Reshaping a nanobody against a TetR family regulator

The starting design is a 122-residue nanobody that sits across a mostly helical face of its target, a bacterial transcriptional regulator of the TetR family. All the structures and changes in binding described here come from computation, not experiment.

Target sequence: MGVLADTARTRLQQAAVDLFGERGFDSTTAAEIAARAGVTERTFFRHFADKREVLFDGQAVLLEALLAAIDDIPPDAPPLGTLFRAFRSVCPLLDANRPFSEPRQAVISATPALQERELAKTAALAAALAQALRARGVPDDRAAFAAQIGMAVFAHVTVDWLEKSEPGLTDRLDRAEQDLKTLL

Starting nanobody: QVQLVESGGGSVQAGGSLRLSCAASGSNFVFLRMGWYRQAPGKQRELVAAINSAGDAKYADFVKGRFTISRDNAKNTVYLQMNSLKPEDTAVYYCKAKAVNIKEFSRIYDYWGQGTQVTVSS

Residues are numbered sequentially along each chain, without an antibody numbering scheme. All three of the nanobody's binding loops take part. In CDR1, V30 rests on the target's P92 and R33 forms a salt bridge with its D72. In CDR2, N52, S53 and A54 gather around the target's S89, while D56 pairs with its R85. CDR3 lays V100, I102, F105 and I108 over a patch that includes the target's V61, E64, A65, L93, A96 and N97.

Each new design is built from, and compared with, the best one so far, called the parent. Mutations are always in the nanobody.

What happens with N52→D, I102→Y and K103→Y together? Result: the design ranks far lower. In the parent, N52 lies against the target's S89, I102 against its A96, and K103 grazes its T10. The mutant cannot be placed reliably on the target, so there are no new contacts to read. An added negative charge or the bulk of two tyrosines could be responsible, but their effects cannot be separated.

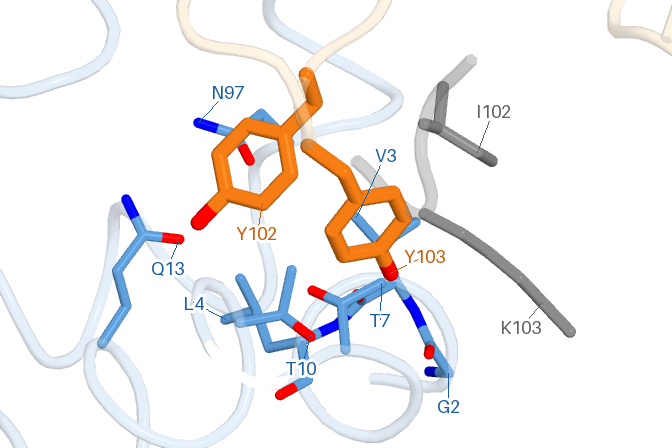
I102→Y and K103→Y laid onto the parent's pose near the target's L4, T7, T10 and N97, with old side chains gray, new ones orange and target residues blue. Throughout, dashed lines are the polar contacts of just the one model drawn; a bond that most other predictions lack is treated as absent in the text.

What does E104→D do in CDR3? Result: predicted affinity increases. The glutamate only brushes the target's T10, while the aspartate, one carbon shorter, settles against D6 in a loop near the target's N-terminus. Two acids are no natural pair, so the gain may reflect fit more than charge. This design becomes the parent.

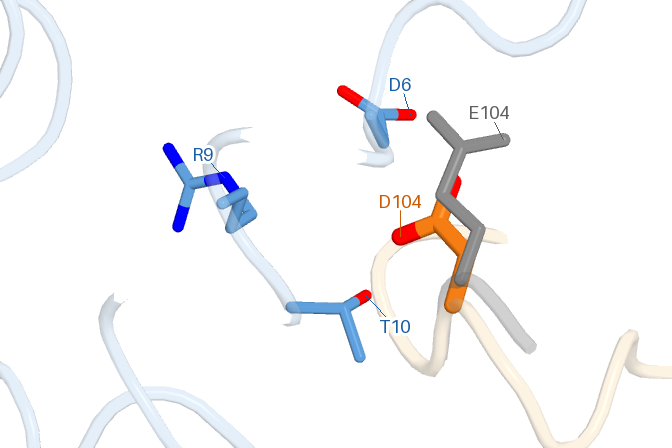
E104→D beside the target's D6, R9 and T10.

How about combining S53→R, D56→S and I108→M? Result: the design comes out far behind in the prediction. The parent's S53 hydrogen-bonds to the backbone of the target's S89, D56 pairs with R85, and I108 lies on E64 and A65. The mutant has no dependable binding pose. Adding an arginine and removing an acid near the target's R85 and R88 might cause repulsion, though no single mutation can be blamed.

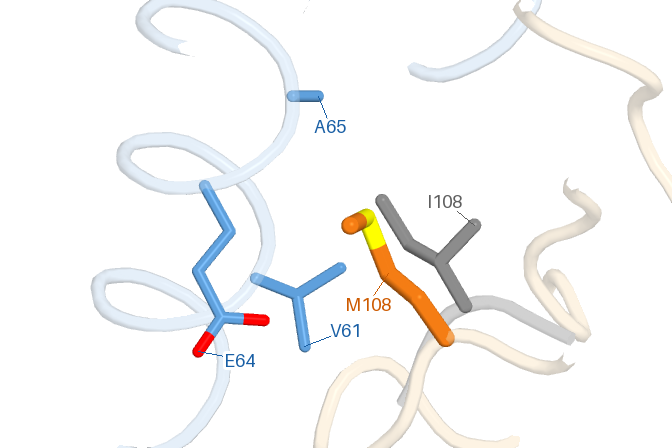
I108→M with the target's V61, E64 and A65.

What comes of R33→Q, S106→F and R107→Y? Result: predicted affinity decreases sharply, and the model is again unsure where the nanobody sits. S106 and R107 only skim the target's V61 in the parent, but R33 makes a salt bridge with its D72 that neutral glutamine cannot reproduce. That loss is a plausible cause, as is crowding from two new aromatic rings.

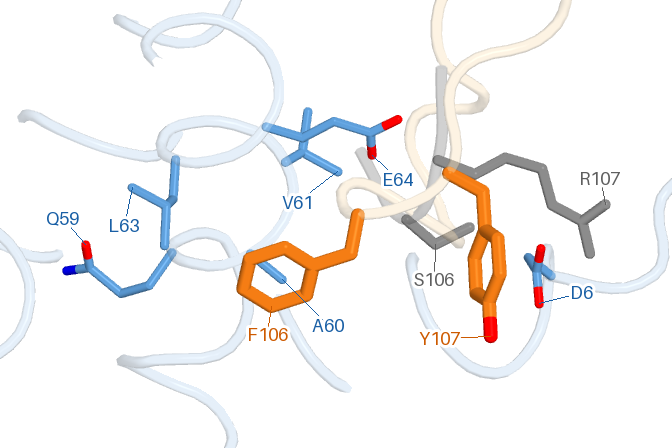
S106→F and R107→Y laid onto the parent's pose near the target's Q59, V61 and E64.

What is the effect of A54→T in CDR2? Result: the ranking is about level. Alanine touches the target's R88 and S89, and the larger threonine keeps only R88. Elsewhere, the nanobody's K58 gains a salt bridge with the target's D71 and a contact with D72. The changes may offset each other, and the parent stays.

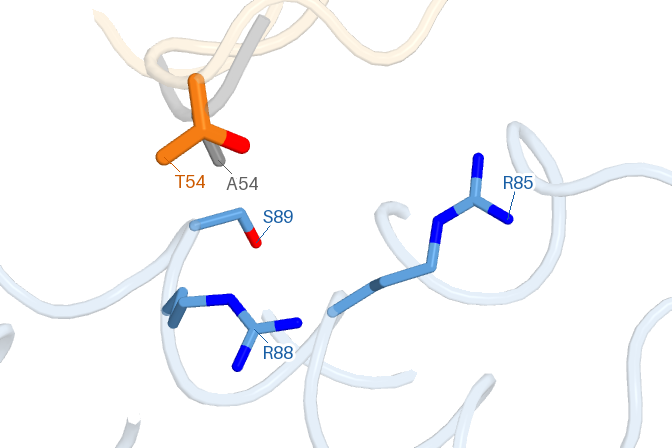
A54→T next to the target's R85, R88 and S89.

And D56→T on its own? Result: this mutation is expected to help. Position 56 gives up its salt bridge with the target's R85 and leans on D72 instead, as does the nanobody's K58. An exposed salt bridge is often worth little, and a neutral residue probably sits more comfortably than an acid beside D72. The threonine is carried forward.

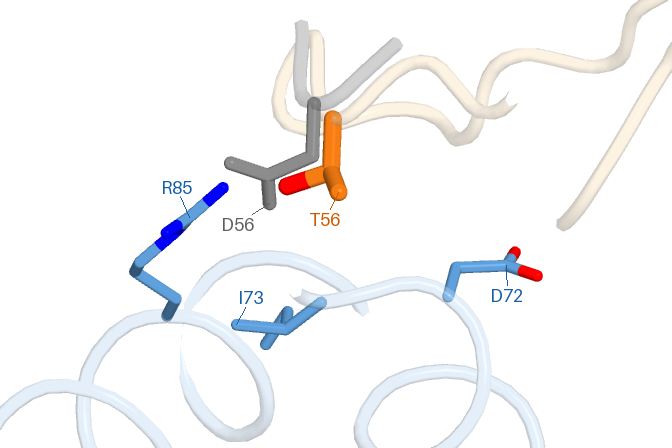
D56→T among the target's D72, I73 and R85.

Where does N52→S leave the design? Result: it ranks far lower. In the current parent, N52 makes only glancing contact with the target's A69 and S89, yet the serine version has no trustworthy pose. Such light contacts do not explain so large a loss.

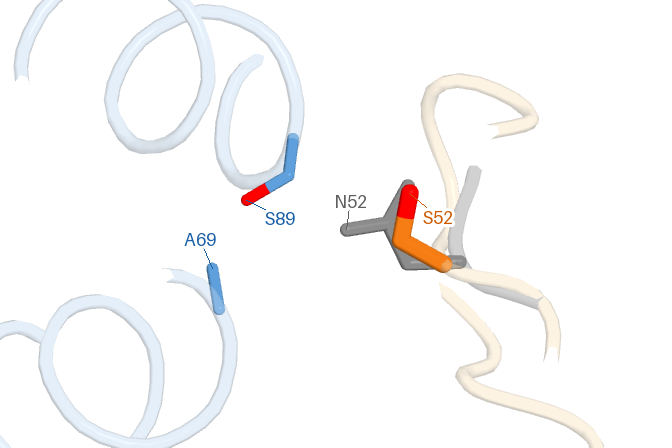
N52→S laid onto the parent's pose by the target's A69 and S89.

What about N52→V? Result: predicted affinity drops steeply. Valine brushes the target's D72 and S89, about as lightly as asparagine touches A69 and S89. One possibility is that the asparagine's amide helps hold CDR2 in shape, which a purely hydrophobic side chain could not do.

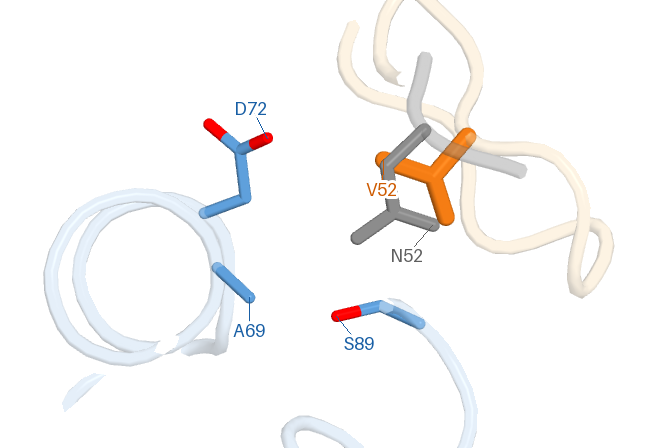
N52→V with the target's A69, D72 and S89.

How do S53→Y, T56→I and A57→T fare as a set? Result: the design comes out ahead in the prediction. Position 53 trades its hydrogen bond to the target's S89 backbone for contact with P92, and aromatic rings often stack well on proline. I56 extends the threonine's contact with D72 to I73 and R85 as well. Position 57 still just grazes D72, while the nanobody's L32 gains contact with the target's L93. Broader nonpolar contact is the likely benefit, although the credit belongs to the group. All three mutations pass into the new parent.

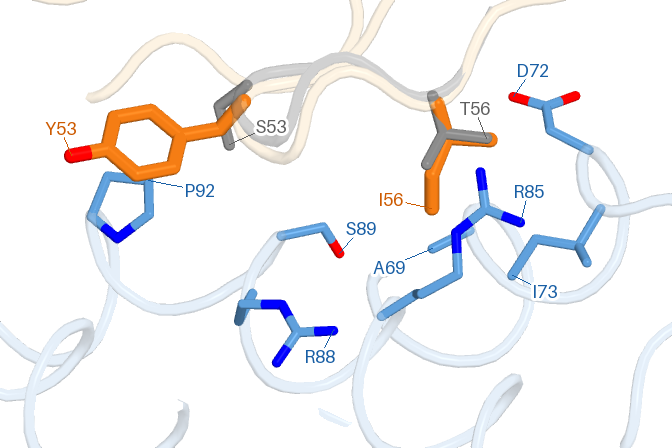
T56→I and S53→Y along the target's D72, I73, R85, S89 and P92.

What follows from A54→S, N101→S and F105→L? Result: the combination is expected to hurt badly. S54 keeps its contacts with the target's R88 and S89 and adds a hydrogen bond to the R85 backbone. In CDR3, however, position 101 loses its hydrogen bond to the target's L4 backbone and makes no lasting contact. L105 still reaches the target's N97 but misses L93, which the phenylalanine covers. The CDR3 losses look the likelier cause, though neither is tested alone.

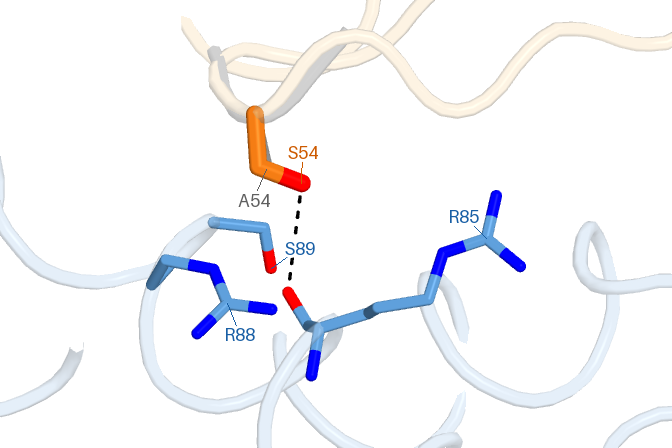
A54→S against the target's R85, R88 and S89.

What if Y53→S and I56→D restore two starting residues, alongside K103→G? Result: predicted affinity decreases. S53 regains its hydrogen bond to the target's S89 and still touches P92. D56 recovers the R85 salt bridge and keeps I73 but leaves D72, against which the nanobody's R33 now lies more closely. G103 retains a backbone hydrogen bond to the target's T10 but loses the lysine's contact with A5. The restored polar bonds apparently do not repay what the three larger side chains provide, in line with the earlier gain from replacing D56.

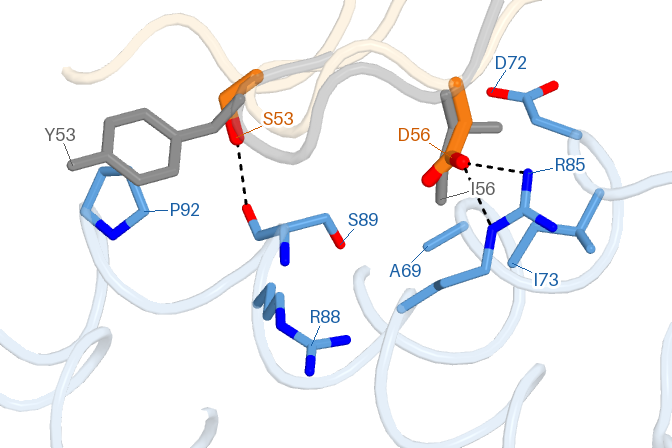
I56→D and Y53→S near the target's D72, I73, R85, S89 and P92.

How does the design respond to A54→P? Result: it falls far behind in the prediction. Proline touches the target's R88 and S89 just as alanine does, but the nanobody's V30 and L32 both lose the target's L93. Proline restricts the backbone and lacks an amide hydrogen, so it may distort CDR2 and shift neighboring CDR1.

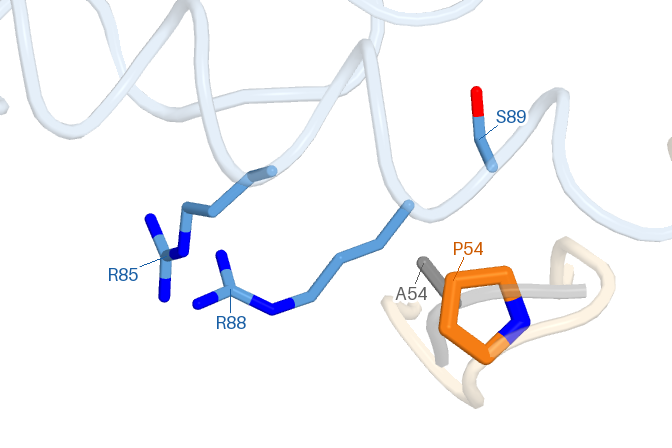
A54→P beside the target's R85, R88 and S89.

What does R107→F bring? Result: predicted affinity is essentially unchanged. Arginine and phenylalanine both make only passing contact with the target's V61, suggesting that this position lies at the fringe of the interface. The parent is kept.

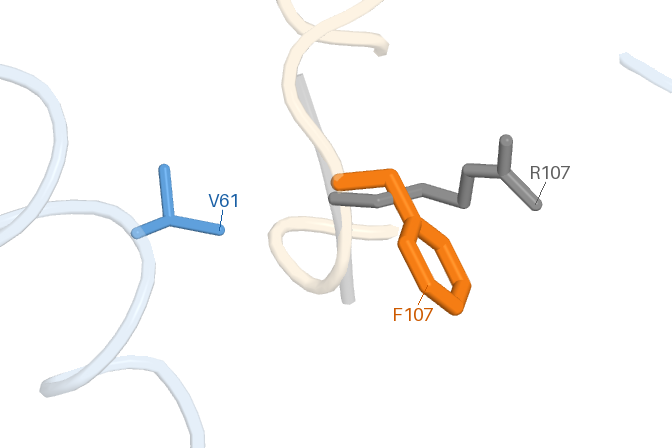
R107→F near the target's V61.

What happens with R33→I alone? Result: the design ranks far lower and has no reliable pose. Isoleucine is short and uncharged, so it cannot replace the salt bridge to the target's D72. Together with the earlier design containing R33→Q, this suggests that the arginine helps anchor the nanobody.

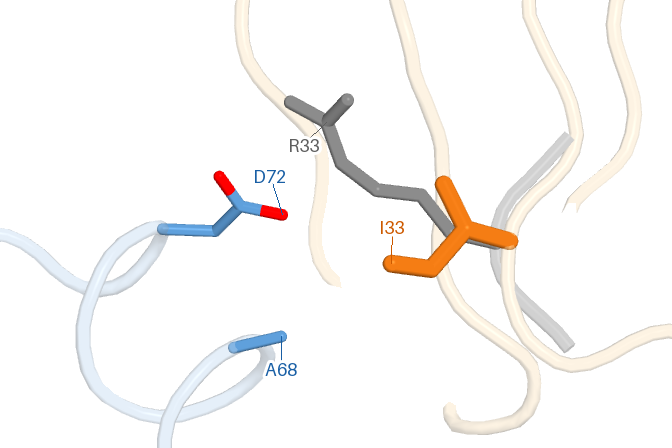
R33→I laid onto the parent's pose near the target's A68 and D72.

How does N52→Y compare? Result: it is expected to hurt, though less severely than serine or valine did in their parent. Where asparagine grazes the target's A69 and S89, tyrosine presses against A69, D72 and S89 and hydrogen-bonds to both D72 and the A68 backbone. The extra contacts do not explain the loss, which again hints at a structural role for the asparagine.

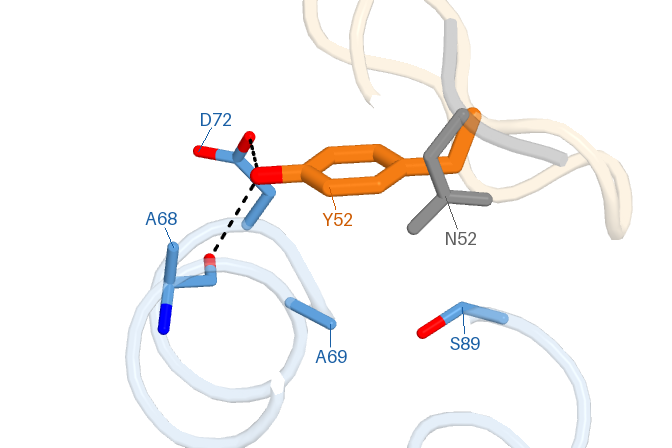
N52→Y among the target's A68, A69, D72 and S89.

The best design overall carries S53→Y, D56→I, A57→T and E104→D relative to the start. It ranks far higher than the starting nanobody, and its interface is modelled with confidence.

Final nanobody: QVQLVESGGGSVQAGGSLRLSCAASGSNFVFLRMGWYRQAPGKQRELVAAINYAGITKYADFVKGRFTISRDNAKNTVYLQMNSLKPEDTAVYYCKAKAVNIKDFSRIYDYWGQGTQVTVSS

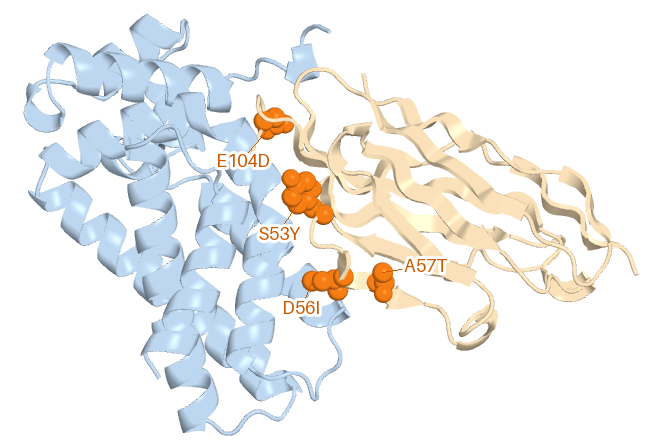
The final complex, with the target pale blue, the nanobody pale orange and the side chains that differ from the start shown as orange spheres.

For this target, the predictions favor one well-placed salt bridge amid broad nonpolar contact. The bridge joins the nanobody's R33 to the target's D72, with the nanobody's K58 alongside. The target's P92 and L93 are best covered by hydrophobic or aromatic side chains, here V30, L32, Y53, V100 and F105, while I108 covers the target's V61, E64 and A65. Position 56 does better uncharged, with isoleucine spanning the target's D72, I73 and R85 in the best design. At the target's N-terminus, the nanobody's N101 and K103 supply hydrogen bonds to L4 and T10, and position 104 prefers aspartate, which ends up against T7, to glutamate.

The predictions also favor asparagine at 52, despite its light contacts, and alanine or threonine at 54, while 107 accepts either arginine or phenylalanine. They argue against replacing R33 or N52, putting proline at 54 or returning an acid to 56, and, less certainly, against shrinking N101 and F105 together.